# Nanobody design review: the ribonuclease VapC interface

The target is the bacterial ribonuclease VapC: MSTVLLDTNIVSYLFKRDTRADIYAEHLRNRELAIAVMTVAELFQWAAVRRWGEARIARLEQHLEHYTALPVDIDTCRQWATVRASRSDVGLPISPQDAWIAATALRYRLPLVTHNPDDFQQIPGLTVITEA

The starting nanobody (VHH) is: QVQLVETGGGLVQAGGSLRLSCAASGNISSISLMGWFRQAPGKQRELVAAIFRSGNAHYADSVKGRFTISRDNTKGSVYLQMNSLKPEDTAVYYCAAHSPRSLFWGWAYWGRGTQVTVSS

## The site

The site brings together several stretches of VapC: the N-terminus from Met1 to Thr3, Glu32 and the residues through Val40, the run from Glu65 to Asp73, and Arg107 to Leu110. It mixes nonpolar side chains and loop backbone with both acidic and basic groups.

Every structure and every verdict on binding here comes from computation, with no experimental measurement behind it. Numbering is sequential along each chain and follows no antibody scheme. All swaps are in the nanobody, and each mutant is built on and compared with the reference, the best design so far. The first reference is the starting sequence, for which the model finds no reliable binding arrangement.

## CDR2 and the surface around Thr3 and Leu110

The first mutant combines Asn56 to His in CDR2 with Leu103 to Phe in CDR3. It is predicted to be beneficial and becomes the reference. The nanobody now takes a defined position, with His56 hydrogen bonding to the backbone of VapC Tyr108 and resting against Leu110. An imidazole suits such a spot, offering both a polar nitrogen and a flat face for packing. Phe103 makes no lasting contact, but the swaps arrive together, so neither can be given the credit.

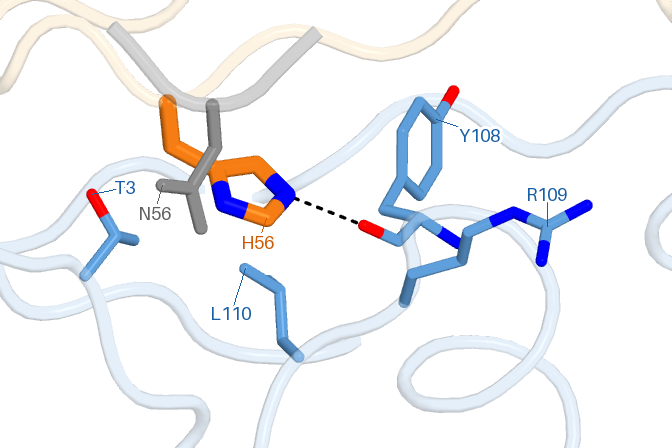
Asn56 to His beside VapC Thr3, Tyr108, Arg109 and Leu110, with the old side chain in gray, the new one in orange and target residues in blue. Only one of the repeated predictions is pictured each time, with dashes for its possible hydrogen bonds; some don't hold up in repeat predictions, and the text doesn't count them.

Arg53 to Lys with Ser54 to Gly is disfavored by the calculation. Both CDR2 positions keep their backbone hydrogen bonds to VapC Glu32. However, Ser54 also hydrogen bonds to the target's Thr3 and lies against Met1 and Ser2, and glycine does none of this. The nanobody's Phe52 also loses touch with Leu110. The missing hydroxyl is a likelier cause than the conservative lysine.

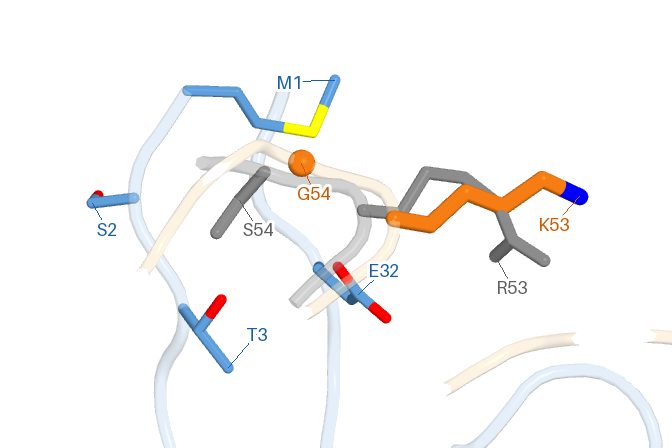
Ser54 to Gly and Arg53 to Lys, with VapC Met1, Ser2, Thr3 and Glu32.

Next come Phe52 to His in CDR2 and Gly106 to Tyr in CDR3, a pair predicted to be severely damaging. No dependable complex remains. In the reference, Phe52 nestles among VapC Thr3, Glu32, Leu70, Tyr108 and Leu110, while Gly106 only grazes Pro71. A smaller, polar ring may suit that largely nonpolar surface poorly, though the added bulk at 106 could also interfere.

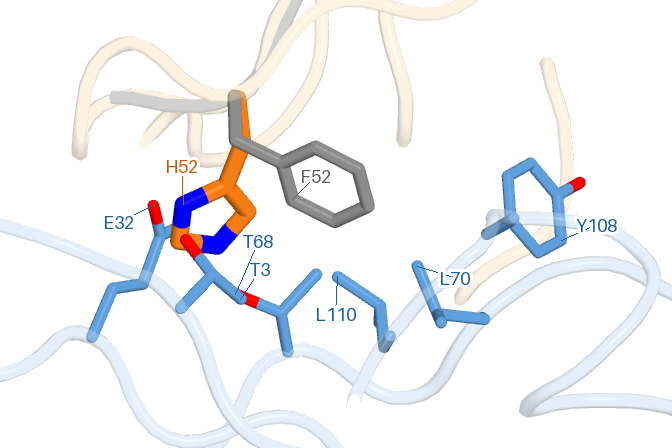
Phe52 to His, overlaid on the reference pose, among VapC Thr3, Glu32, Leu70, Tyr108 and Leu110.

Pairing Ser32 to Lys in CDR1 with Phe52 to His is strongly disfavored by the calculation, and again the docking becomes uncertain. The nanobody's Ser32 normally sits against VapC Thr68 and hydrogen bonds to it, a short-range contact that a long lysine is unlikely to reproduce. Still, His52 is common to this mutant and the previous one, which casts suspicion on it.

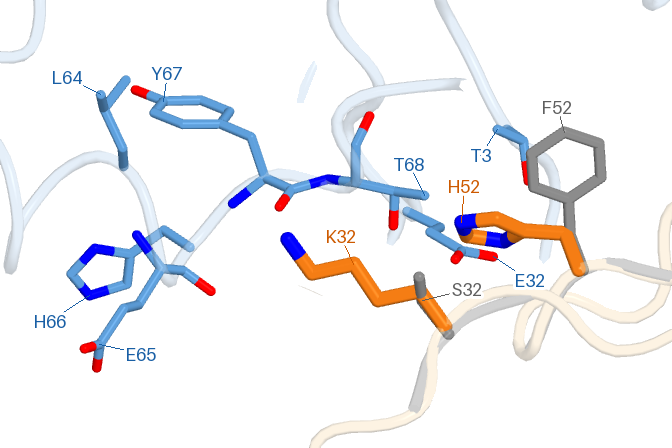
Phe52 to His and Ser32 to Lys, overlaid on the reference pose, near VapC Thr3, Glu32, Glu65 and Thr68.

For Ser32 to Tyr together with His56 to Glu, the predicted effect is highly deleterious. The model cannot place this mutant with confidence. Tyrosine is much larger than the serine that fits against VapC Thr68. Glutamate has no ring to lay on Leu110 and, when charged, cannot donate a hydrogen bond to a backbone carbonyl. Either change could be responsible.

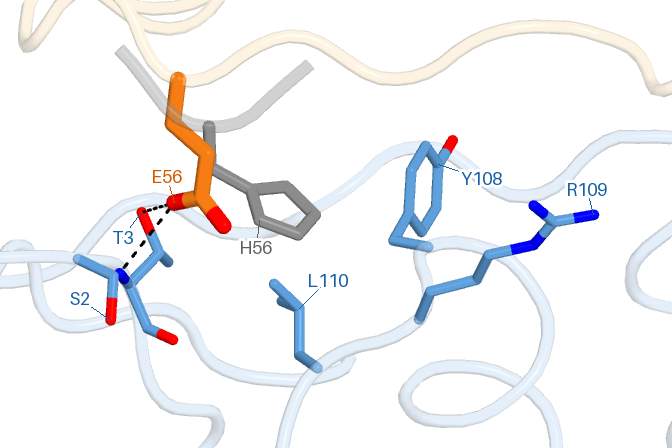
His56 to Glu near VapC Thr3, Tyr108, Arg109 and Leu110.

## The stretch from Glu65 to Pro71

Pro100 to Leu, alone in CDR3, is predicted to be neutral, so the reference stays. Proline brushes VapC Tyr67 and Thr68, and leucine makes similarly faint contact, extending to Glu65. The position appears to have spare room but little for a larger nonpolar group to grip.

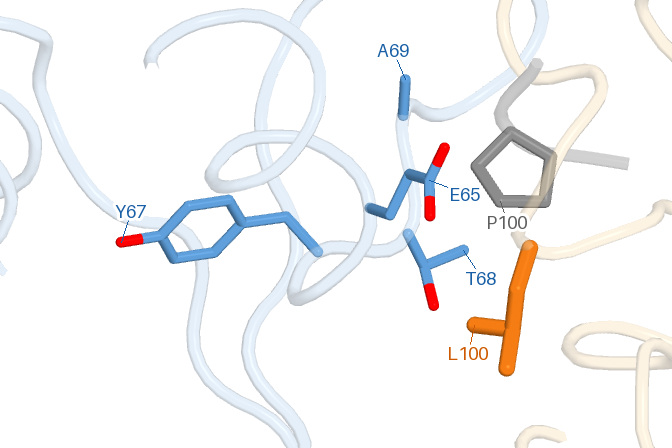
Pro100 to Leu alongside VapC Glu65, Tyr67, Thr68 and Ala69.

The calculation disfavors the next mutant, Ser54 to His with Arg101 to Lys. In CDR3, Lys101 preserves arginine's packing and salt bridge with VapC Glu65, so the visible disturbance is in CDR2. His54 leans on the target's Met1 and Glu32 but lacks serine's hydrogen bond to Thr3. His56 takes up Thr3 and gives up its bond to Tyr108, while Phe52 parts from Tyr108 and Leu110. The larger residue at 54 seems to shift the loop away from that side of the site.

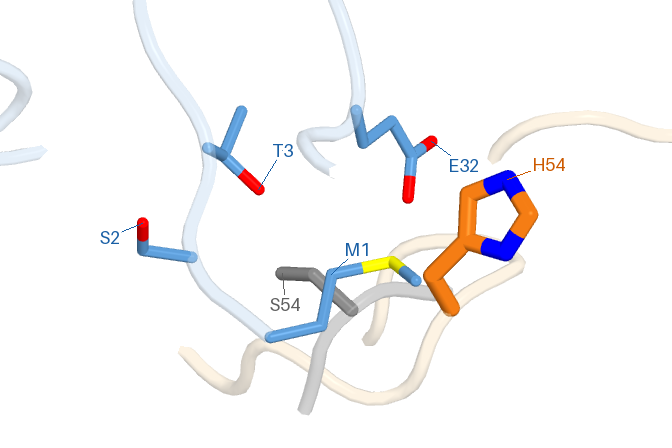
Ser54 to His with VapC Met1, Ser2, Thr3 and Glu32.

A single CDR1 swap, Leu33 to Tyr, is predicted to be very damaging. Leucine lies against the ring of VapC Pro71, and with tyrosine no credible complex is found. Here the loss belongs to one position. A reasonable inference is that the space accepts a compact aliphatic group but not a long, rigid ring with a polar tip.

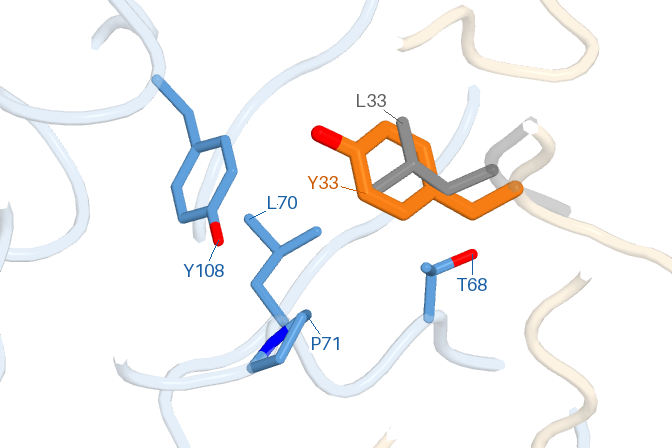
Leu33 to Tyr near VapC Thr68, Leu70, Pro71 and Tyr108.

## CDR2 between Glu32 and Arg109

Phe52 to Tyr with Arg101 to Lys is heavily disfavored by the calculation. Although both swaps are conservative, the binding arrangement is no longer well defined. Lys101 has already proved able to pair with VapC Glu65, which points toward Tyr52. Its extra hydroxyl may lack room or a partner among the target's Leu70, Tyr108 and Leu110.

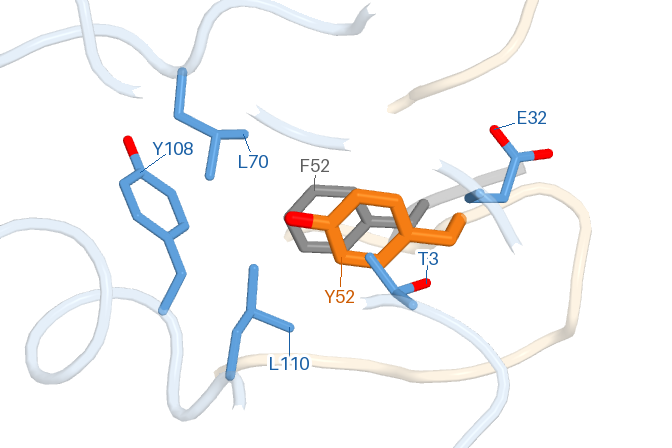
Phe52 to Tyr among VapC Thr3, Glu32, Leu70, Tyr108 and Leu110.

Changing the neighbors Phe52 to Gln and Arg53 to Tyr is predicted to be sharply deleterious, and leaves no trustworthy pose. Glutamine puts a flexible, polar chain where the phenyl ring provides broad packing. Arg53 holds VapC Glu32 through its backbone, which tyrosine could in principle also do, but the swap removes a positive charge near that acid.

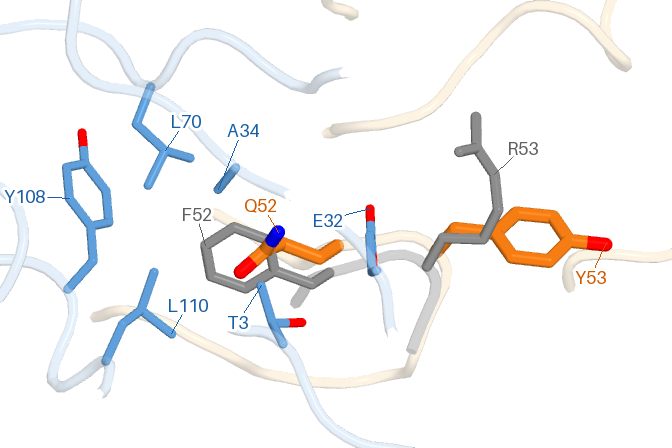
Phe52 to Gln and Arg53 to Tyr, with VapC Thr3, Glu32, Leu70, Tyr108 and Leu110.

Arg53 to Gly with His56 to Asn, which restores the starting residue at 56, is predicted to be strongly damaging. Like the starting design, this mutant has no settled place on VapC, even with Phe103 present. That fits a role for the His56 contacts with the target's Tyr108 and Leu110. Glycine at 53 may also loosen the loop, so the test is not clean.

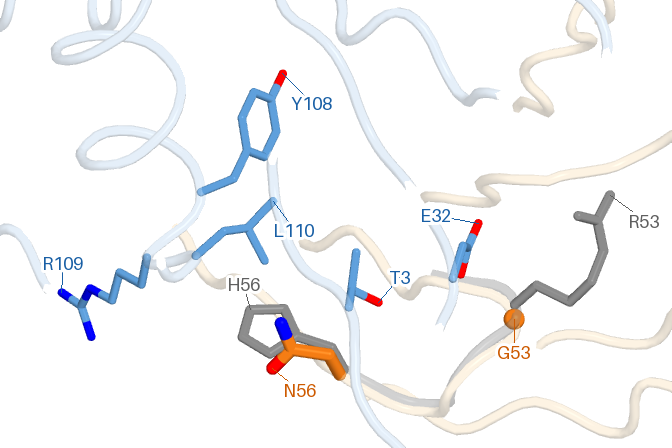
His56 to Asn and Arg53 to Gly near VapC Thr3, Glu32, Tyr108, Arg109 and Leu110.

The calculation strongly disfavors Phe52 to Tyr combined with Pro100 to Asn. Again the complex cannot be modelled reliably. Pro100 makes only light contact with VapC and can be exchanged for leucine, although asparagine might behave differently. With Tyr52 failing beside different partners, the simplest reading is that the target prefers an unsubstituted phenyl ring here.

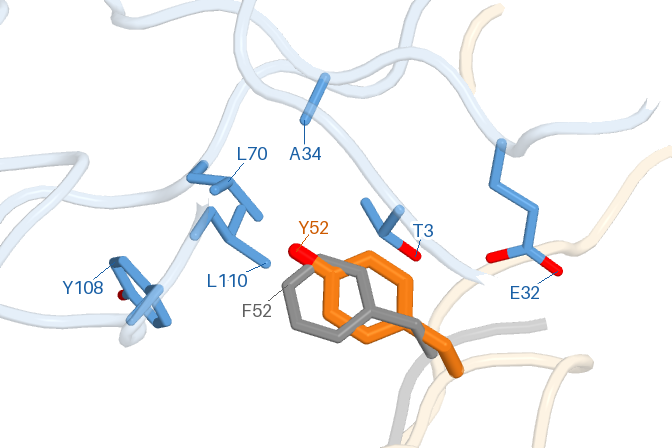
Phe52 to Tyr, with VapC Thr3, Glu32, Ala34, Leu70, Tyr108 and Leu110.

Arg53 to Glu plus His98 to Lys in CDR3 is predicted to be highly deleterious, with no convincing docking. Glu53 brings a negative charge toward VapC Glu32. Lys98 replaces a ring that hydrogen bonds to the backbone of the target's Ala69 and fits against Ala69 and Pro71. Charge repulsion and lost packing are both plausible, and this mutant cannot separate them.

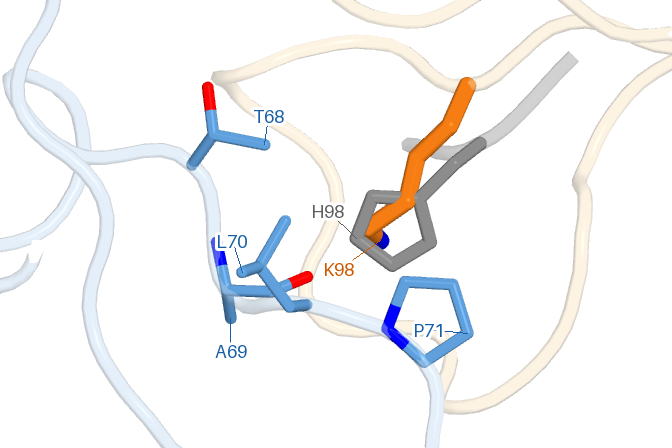
His98 to Lys beside VapC Thr68, Ala69, Leu70 and Pro71.

His58 to Ile, a single swap in CDR2, is predicted to be strongly advantageous, and this mutant becomes the reference. Histidine hydrogen bonds to VapC Arg107, whereas isoleucine packs against Tyr108 and Arg109. The nanobody's His56 also gains a hydrogen bond to the Arg109 backbone. Arginine's long hydrocarbon stem can serve as a packing surface, and close nonpolar contact here appears to be worth more than the polar bond it replaces.

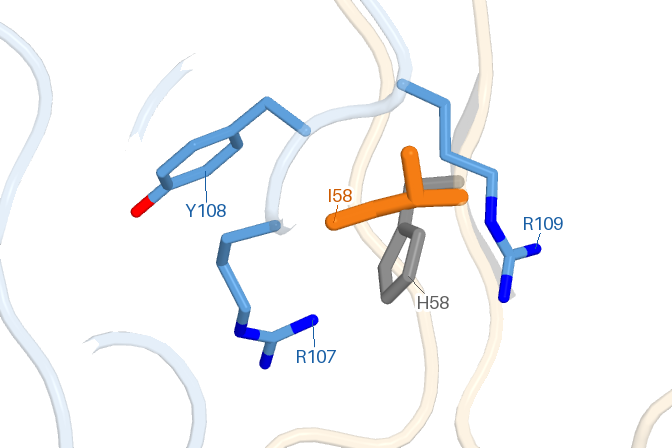
His58 to Ile with VapC Arg107, Tyr108 and Arg109.

## CDR3 and the surface around Glu65 and Pro71

Gly106 to Thr is predicted to be tolerated, with no real gain, and is not carried forward. Threonine only skims VapC Pro71, as glycine does. The position evidently need not be glycine, though this does not settle whether the earlier tyrosine could fit.

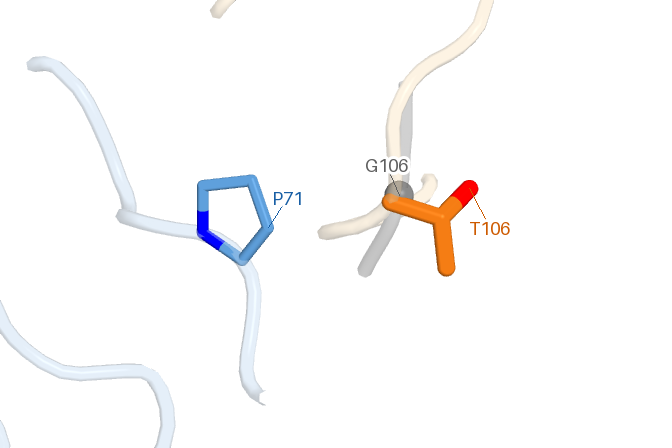
Gly106 to Thr near VapC Pro71.

His56 to Thr with Arg101 to Gly is disfavored by the calculation. Thr56 still touches VapC Arg109, but loses the contact with Leu110 and the hydrogen bonds to the Tyr108 and Arg109 backbone. Gly101 trades the Glu65 salt bridge for main-chain hydrogen bonds with the target's Glu65 and Tyr67. Phe52 and Ser54 also let go of VapC Glu32. The pose survives, but both shortened side chains give up specific interactions and may share the cost.

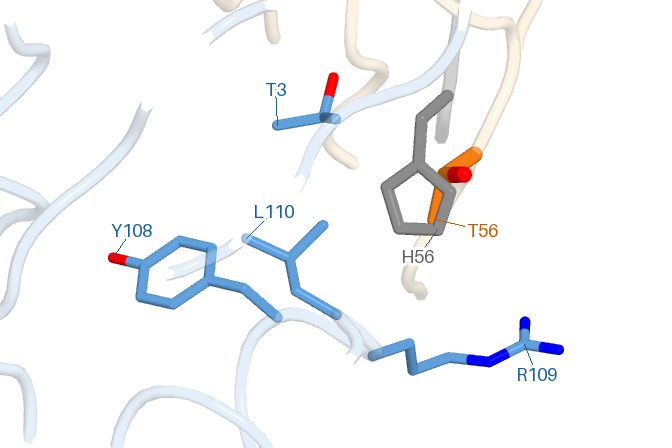
His56 to Thr beside VapC Thr3, Tyr108, Arg109 and Leu110.

Ile31 to Arg in CDR1 with Trp107 to Asp in CDR3 is favored by the calculation and becomes the reference. Neither new residue holds a steady contact with VapC, nor does the original Ile31, and the packing of Trp107 on the target's Pro71 is lost. Elsewhere, Leu33 settles against Pro71, Phe103 gains contact with VapC Ala36 and Val37, and Ser32 no longer packs on Thr68. Direct contacts do not explain the gain. The loops may reseat once the bulky tryptophan is gone, but neither swap is tested alone.

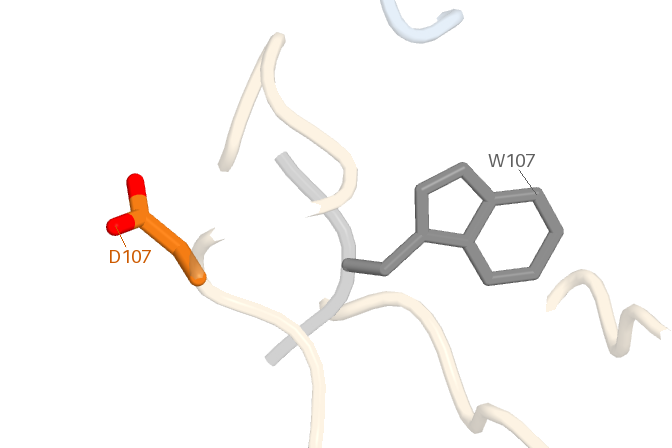
Trp107 to Asp, with the previous nanobody overlaid on the new pose and no target residue close enough to draw.

## The resulting complex

This last reference is the best design overall. It carries Ile31 to Arg, Asn56 to His, His58 to Ile, Leu103 to Phe and Trp107 to Asp. It is very strongly favored over the start by the calculation, and its interface is modelled with confidence.

Its sequence is: QVQLVETGGGLVQAGGSLRLSCAASGNISSRSLMGWFRQAPGKQRELVAAIFRSGHAIYADSVKGRFTISRDNTKGSVYLQMNSLKPEDTAVYYCAAHSPRSFFWGDAYWGRGTQVTVSS

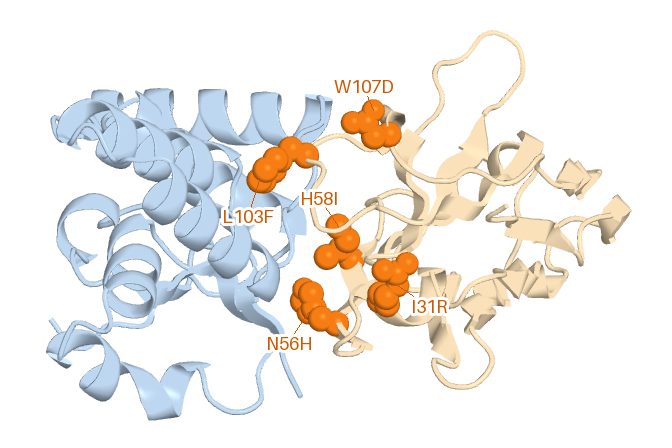
The whole final complex, with VapC in pale blue, the nanobody in pale orange and the side chains that differ from the start as orange spheres.

## What VapC wants from a binder

The predictions favor an interface built around CDR2. Phe52 covers the surface formed by VapC Thr3, Glu32, Leu70, Tyr108 and Leu110. Arg53 supplies a positive charge that, in the final model, pairs with Glu32, and the small hydroxyl side chain of Ser54 reaches Thr3. His56 combines backbone hydrogen bonding with packing along the target's Tyr108 to Leu110 loop. A branched nonpolar residue at 58, against Tyr108 and Arg109, is the best-supported improvement because that swap is tested alone.

On the other side, the models place Leu33, His98 and Trp105 against VapC Pro71, with His98 also bonding to the Ala69 backbone. A basic residue at 101 meets Glu65. Phe103 ends up against the target's Ala36, Val37, Val40 and Ala69, with a main-chain bond to Val72. Position 100 accepts leucine and position 106 accepts threonine, without predicted benefit. The nanobody's framework Lys64 lies near the like charge of VapC Arg109, a possible liability that remains untested.

The predictions argue directly against tyrosine at 33. They also discourage polar or hydroxylated replacements for Phe52, an acid at 53, glycine or histidine at 54, and giving up the ring at 56, although those warnings all rest on paired swaps.